Researcher: How can a nanobody grip a surface made largely of strands, where greasy side chains lie among charges that are costly to strip of water? The target is a winged helix-turn-helix domain-containing protein from Enterobacterales.

Target sequence: MQNDETDMHMDDRIYGFVLDENTLFKIDTRKILFYSEDNFDQSIFFKAISLNETQARLLIYLLTYRHNIVINKNDILKGVWDEFDMSSSNQRLWQTVNILRRKLKSAGLAYDLISNERGHGYSIDGGRIKVLHIY

Starting nanobody: QVQLQESGGGLVQPGGSLRLSCAASGRTISTLDSSWFRQAPGKEREFVAVAFWRASDSFYADSVQGRFTVSRDDAKNTVYLQMNSLKPEDTAVYYCAILDDSSDDDVIVYWGQGTQVTVSS

In silico complex, binder last:
Amino acid sequence: MQNDETDMHMDDRIYGFVLDENTLFKIDTRKILFYSEDNFDQSIFFKAISLNETQARLLIYLLTYRHNIVINKNDILKGVWDEFDMSSSNQRLWQTVNILRRKLKSAGLAYDLISNERGHGYSIDGGRIKVLHIY
Amino acid sequence: QVQLQESGGGLVQPGGSLRLSCAASGRTISTLDSSWFRQAPGKEREFVAVAFWRASDSFYADSVQGRFTVSRDDAKNTVYLQMNSLKPEDTAVYYCAILDDSSDDDVIVYWGQGTQVTVSS
């Protein structure tokens, strides 16, 4: 049994995740929003990096289970790719994680959010994560 | 065309309070995220607070947490920043910013003109 009453299901809806003081992931628009400090003449403005549906689903999954010491790769494959071929799915998971890392770095995230747990899956540095709930 | 007009800034002594207002015209902002930024002389503009239109939570910069409160009055199309226990380091021009990320790949940010807050003994 994977579903219990204390899962994300119990909260009904999550609007997004604050990843640090400058960076927000919004679920409904699948965007990582961040502000730039550098536009000299006027102001900062929010910039956006878009995620496709699979990238967003993976990020949501990892953030949802951020408290696990290890987020098991087979569970990720099931939850995000829904019964994919094992060999092609492992490569796709690895590629999608790498894409997420590059996008998070491009957004200026000051720490490594997603870490490899050799042969088992991934872990999340969740110490700065805040959940934004739908009203 | 969204136009934002901040008001409520001024000169206040340390420990004092101010309430900033940001009145929007040209568009209803009730389905948009509302935020406040500030810029001290010679410094970069920094985030202060955000109220999300679909979320019950607001988010604050660590430097203002517990002292500032962002709120919205959708009927007046207005965003507020209540600033309590003000400190000299809160001296800055305060800007209202409204985010529209409801469409496509674009994020549109509307900025107000700013209102000066000076905290001085």

Modeller: The structures and the effects of each swap are computed, not measured. Numbering is sequential along each chain, with no antibody scheme. Each step is compared with the reference, the best design so far. That is initially the starting nanobody, which the prediction cannot place reliably on the target.

Researcher: What do W53M and S56R do in the binder's CDR2?

Modeller: They come out behind in the prediction. An aromatic ring becomes a flexible chain and a small hydroxyl gives way to a long cation, but neither design has a trustworthy placement, so contacts cannot explain why.

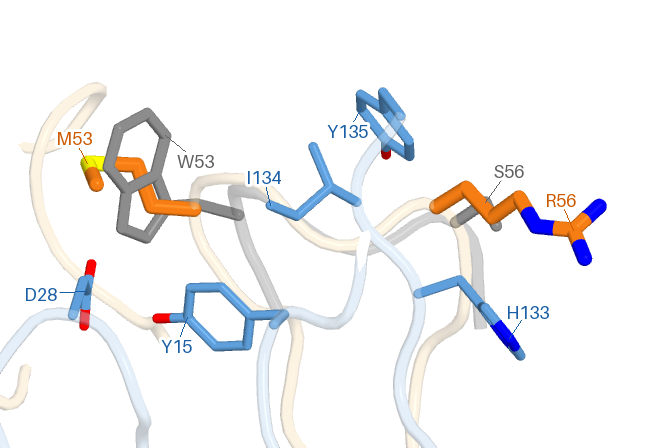
W53M and S56R near target Y15, D28 and H133 to Y135, with old side chains gray, new ones orange and target residues blue. Dashes in these pictures mark polar contacts in a single prediction; a bond that most other predictions lack is treated as absent in the text.

Researcher: And D101K, in CDR3?

Modeller: That is a predicted loss. The charge reverses, but the binding geometry stays uncertain and no particular contact can be blamed.

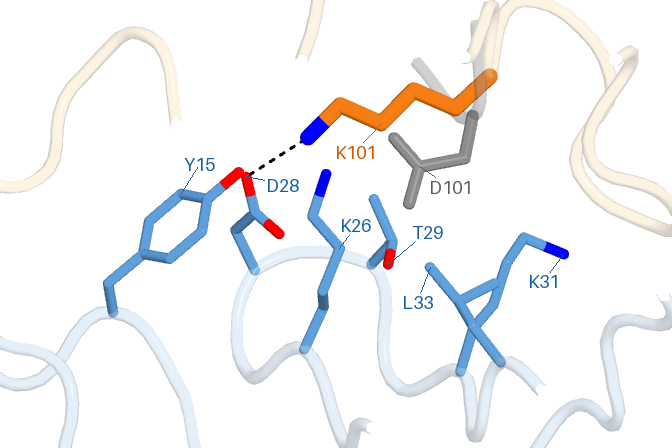
D101K near target K26, D28, T29 and K31.

Researcher: What about S56I in CDR2 with S102R in CDR3?

Modeller: The pair brings a large predicted gain and becomes the reference. A defined complex now appears. Binder I56 rests against target H133 and Y135, and makes a backbone-to-backbone hydrogen bond with H133. Binder R102 forms a salt bridge with target D28, despite the like-charged K26 nearby. Greasy contact and charge pairing may both help; their shares cannot be separated.

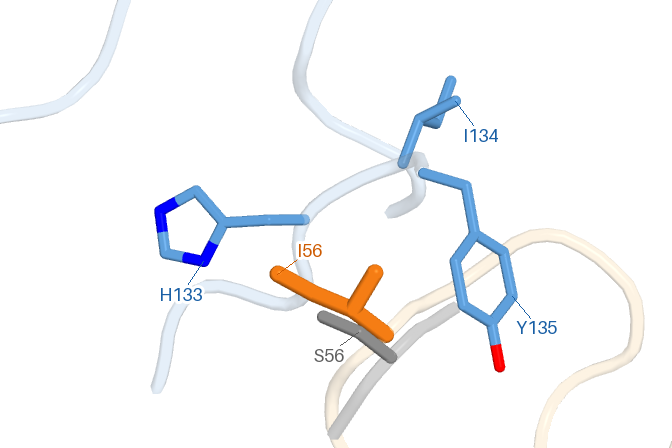
S56I beside target H133, I134 and Y135.

Researcher: Suppose CDR2 takes R54G and I56G.

Modeller: The design falls far behind in the prediction and loses its defined placement. Binder R54 and I56 in the reference lie against target Y15, H133 and Y135, with backbone bonds to the latter two. Glycines could still form such bonds, but probably offer too little surface and too much flexibility.

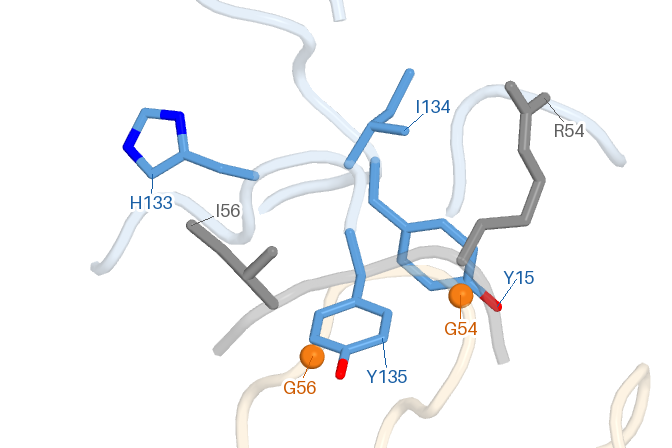
R54G and I56G near target Y15 and H133 to Y135.

Researcher: How about D33Q in CDR1 with F52W in CDR2?

Modeller: Together they are predicted to impair binding severely. Binder D33 hydrogen-bonds to target Y15 and pairs with K26, whereas neutral glutamine only grazes L24 and L33. Tryptophan keeps the phenylalanine's partners, target Y15, L24 and L132, though binder R54 and V107 lose contacts. The missing charge is a plausible cause, as is the bigger ring.

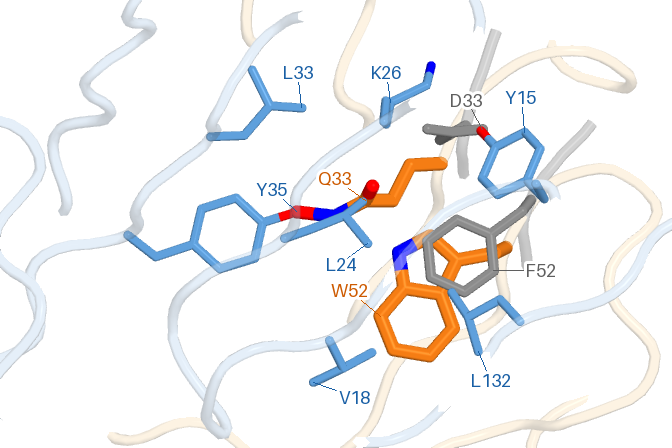
D33Q and F52W among target Y15, L24, K26, L33 and L132.

Researcher: And F52V with D104W in CDR3?

Modeller: A large predicted loss. Valine touches target Y15 and K26 but no longer reaches L24 or L132, and binder D33 loses its bond to Y15. Binder W104 meets target S50 and L51 and bonds through its backbone to K31 and S50, where aspartate makes little contact. Those additions apparently cannot offset a poorly filled hydrophobic patch.

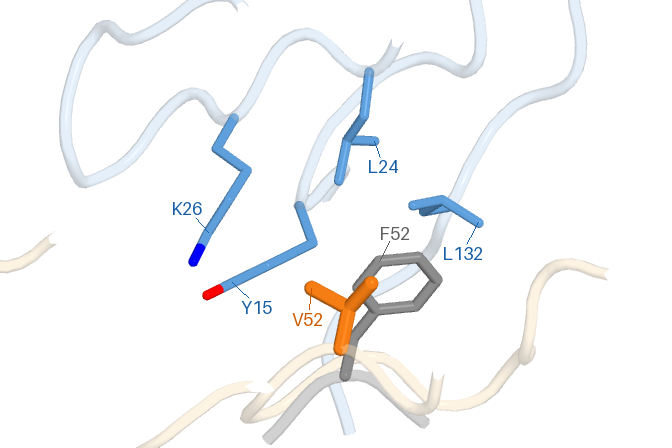
F52V near target Y15, L24, K26 and L132.

Researcher: What happens with F59R in CDR2 and S103G in CDR3?

Modeller: They come out ahead in the prediction and join the reference. Arginine keeps the phenylalanine's contact with target V18, gives up K130, and hydrogen-bonds to the backbone of E21. Glycine retains serine's backbone bond to target K31, and binder D106 gains a salt bridge with K47. Arginine's greasy stem and polar tip may suit this mixed edge, though neither swap is isolated.

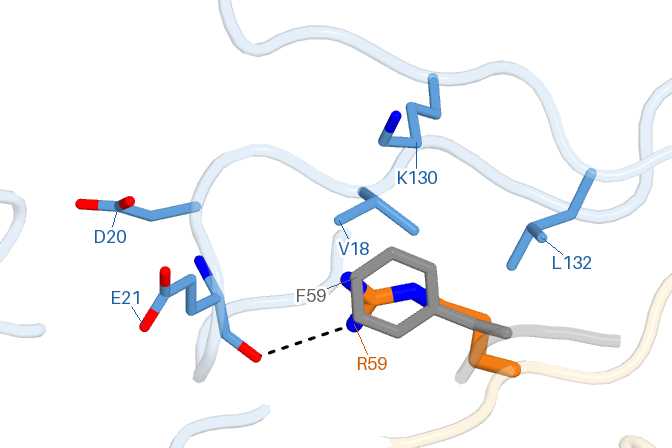
F59R near target V18, E21 and K130.

Researcher: What of R54M in CDR2 and V109W in CDR3?

Modeller: The prediction puts them far behind. Methionine keeps target Y15 and the backbone bond with Y135, but lets go of I134. Tryptophan adds target Y35 to valine's contact with F46, while binder D101 and D105 lose backbone bonds to target K31. The bulky ring may be displacing CDR3.

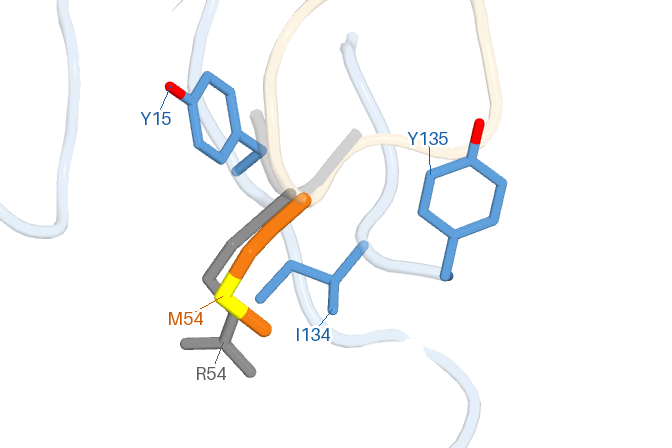
R54M beside target Y15, I134 and Y135.

Researcher: And W53A with D101Y?

Modeller: The predicted loss is large, and no reliable complex remains. In the reference, binder W53 leans on target Y15 and hydrogen-bonds to D28. Binder D101 pairs with target K26, hydrogen-bonds to T29 and bonds through its backbone to K31. Alanine lacks the ring and tyrosine the charge, so either could be responsible.

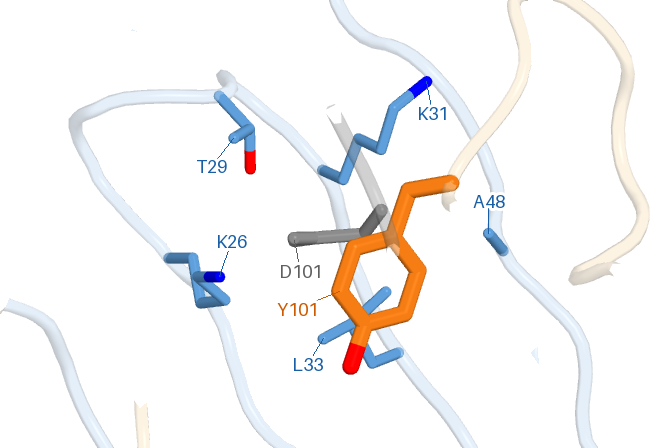
D101Y near target K26, T29, K31 and L33.

Researcher: What does S35Y do in CDR1?

Modeller: It is predicted to improve binding and is carried forward. Serine has no lasting target contact, while tyrosine reaches target F46. Binder E44 also meets target E37, although binder D106 loses its salt bridge with target K47. Filling space beside an aromatic ring seems to outweigh that loss.

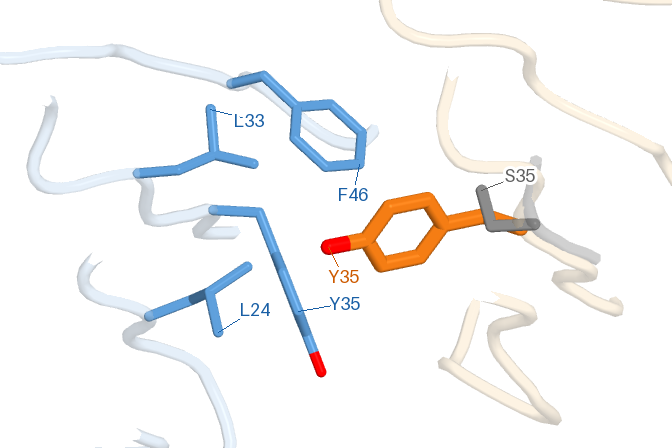
S35Y near target L33, Y35 and F46.

Researcher: How do F52M and D101N fare?

Modeller: They trail the reference by a wide margin in the prediction. Methionine keeps target Y15, L24 and L132, though binder D33 and W53 lose their hold on Y15. Asparagine, nearly aspartate's shape but uncharged, loses the bonds to target K26, T29 and K31, and merely brushes K31 and L33. That suggests the charge matters, but methionine may contribute.

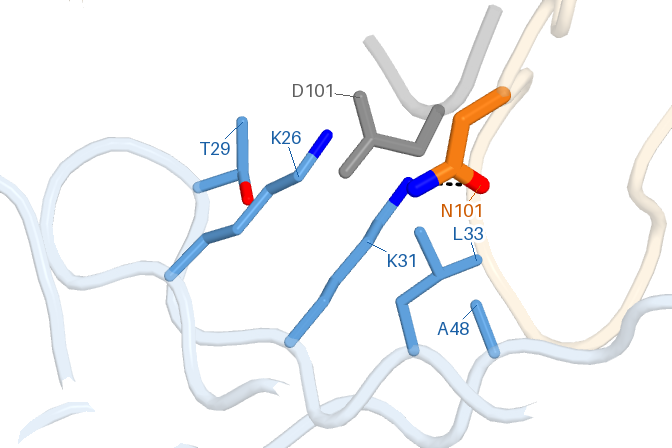
D101N near target K26, T29, K31 and L33.

Researcher: And L99I, in CDR3?

Modeller: The prediction is essentially level, so leucine stays. Both isomers touch target F46, and isoleucine's added contact with L33 brings no evident benefit.

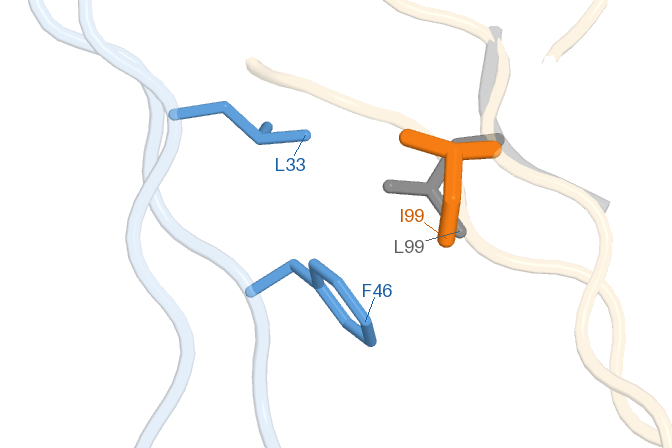
L99I beside target L33 and F46.

Researcher: What about G103D?

Modeller: Predicted binding hardly changes, and the reference stands. Glycine's backbone bond to target K31 disappears and aspartate finds no steady partner, so that bond looks dispensable.

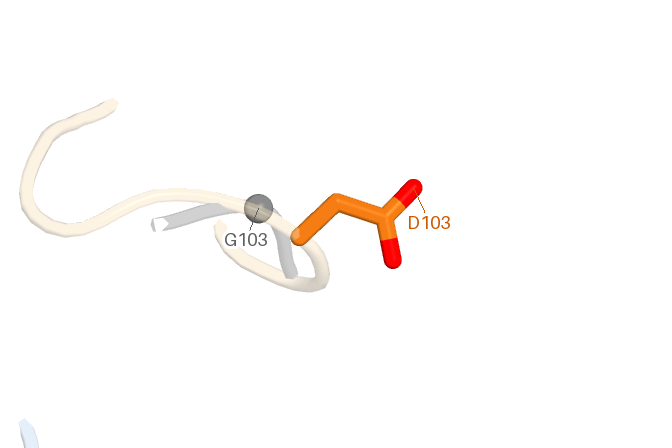
G103D, with no target residue close enough to be drawn.

Researcher: Suppose CDR2 takes R54N and D57N.

Modeller: They tie with the reference in the prediction and are not kept. Binder N54 still touches target Y15 and I134, without the backbone bond to Y135. Binder N57, like aspartate, lies against target L132 and hydrogen-bonds to the backbone of H133. Neither charge seems essential, at least when both go together.

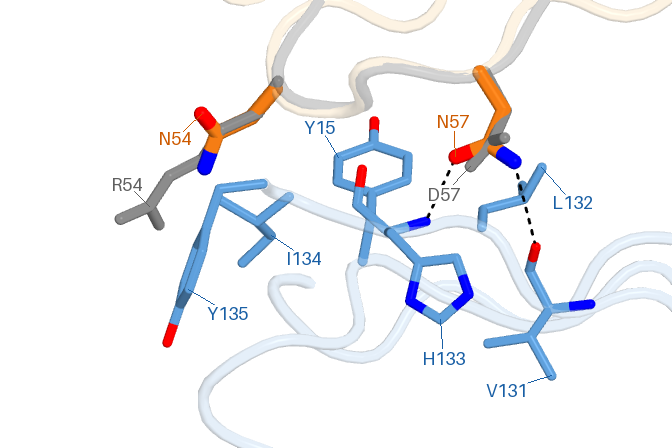
R54N and D57N near target Y15 and L132 to Y135.

Researcher: And D57G with D101W?

Modeller: That combination is predicted to impair binding greatly. Glycine abandons target L132 and H133. Tryptophan lies across target K26, K31, L33 and A48 without aspartate's salt bridge or hydrogen bonds, and binder R102 loses target D28. Bulk appears a poor replacement for these polar links, though both loops are disturbed.

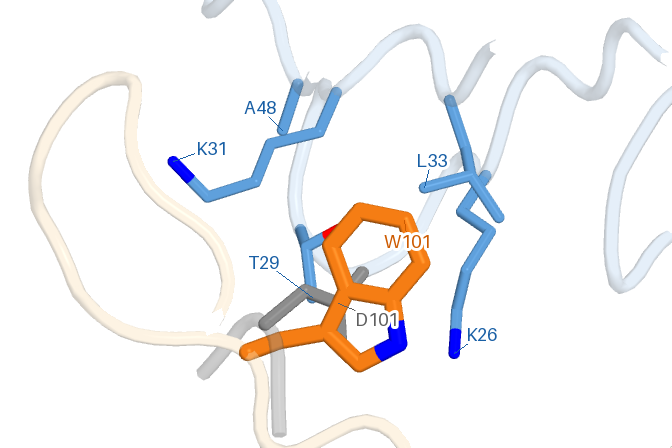
D101W near target K26, K31, L33 and A48.

Researcher: What comes of D33F with V107A in CDR3?

Modeller: A heavy predicted loss. Phenylalanine touches target Y15, L24, K26 and L33 but forfeits aspartate's hydrogen bond and salt bridge. Binder V107 nestles among target L33, F46, K47 and A48, while alanine only skims A48. The lost charge pairing and the lost hydrophobic cover could each be costly.

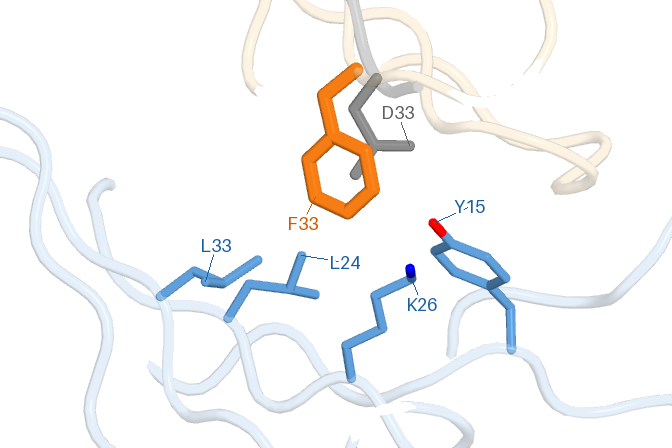
D33F among target Y15, L24, K26 and L33.

Researcher: How about F52L and I56V?

Modeller: They come out behind in the prediction. Leucine keeps target Y15 and L24 but misses L132. Valine keeps Y135 and the backbone bond to H133, but no longer rests against H133 or I134. Binder D33 and W53 also lose target Y15, and binder D101 its bond to target T29. The smaller side chains probably loosen the fit.

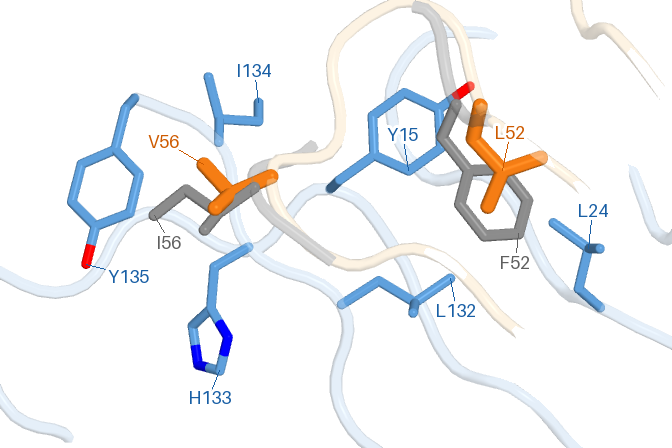
F52L and I56V near target Y15, L24 and L132 to Y135.

Researcher: And Y35L on the binder?

Modeller: It is predicted to impair binding, so tyrosine stays. Leucine still touches target F46, while binder E44 parts from target E37. The contacts don't clearly explain the loss; an aromatic ring may simply fit better than either leucine or serine.

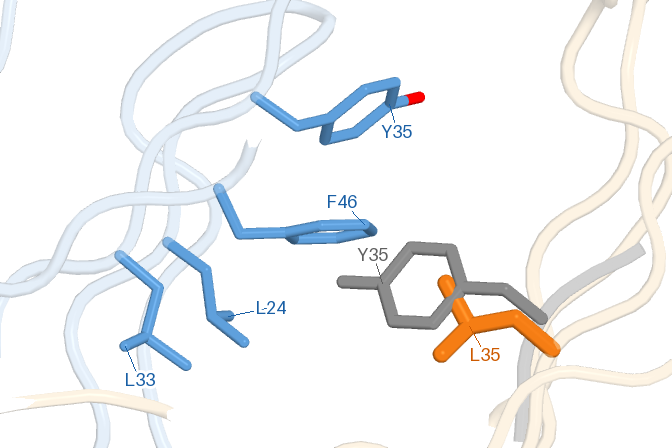
Y35L near target L33, Y35 and F46.

Researcher: Which design is best overall?

Modeller: The one carrying S35Y, S56I, F59R, S102R and S103G. It comes out far ahead of the start in the prediction, with a confidently modelled interface.

Final sequence: QVQLQESGGGLVQPGGSLRLSCAASGRTISTLDSYWFRQAPGKEREFVAVAFWRAIDSRYADSVQGRFTVSRDDAKNTVYLQMNSLKPEDTAVYYCAILDDRGDDDVIVYWGQGTQVTVSS

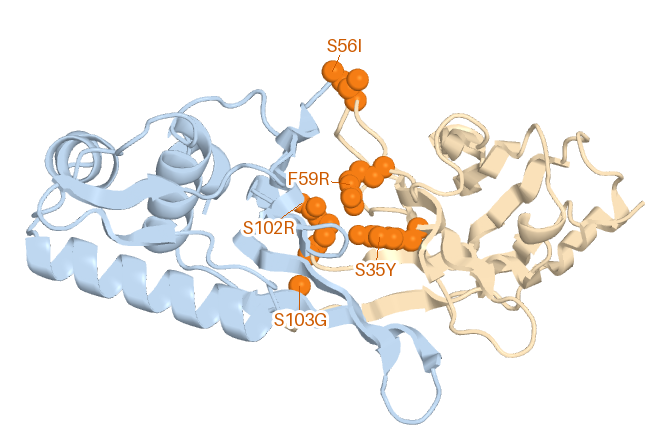
The whole final complex, with the target pale blue, the binder pale orange and side chains that differ from the start as orange spheres.

Researcher: So what does this target want from a binder?

Modeller: The predictions favor covering two hydrophobic regions while satisfying the charges nearby. In one, binder F52 spans target Y15, L24 and L132, W53 leans on Y15, and I56 lies along H133 to Y135, held by a backbone bond. In the other, an aromatic at binder position 35 and aliphatic residues at 99, 107 and 109 surround target F46, joined by the binder's framework F37 and W111.

The favored design also sets binder D33 and D101 against target K26, binder R102 against target D28, and binder R59 by target V18 and E21. Binder positions 54, 57, 99 and 103 tolerate some substitutions.

The predictions disfavor removing either aspartate near target K26, replacing binder F52, stripping CDR2 side chains down to glycine or alanine, and adding bulk at the expense of polar bonds. Most of that evidence comes from paired swaps, so individual blame remains an inference.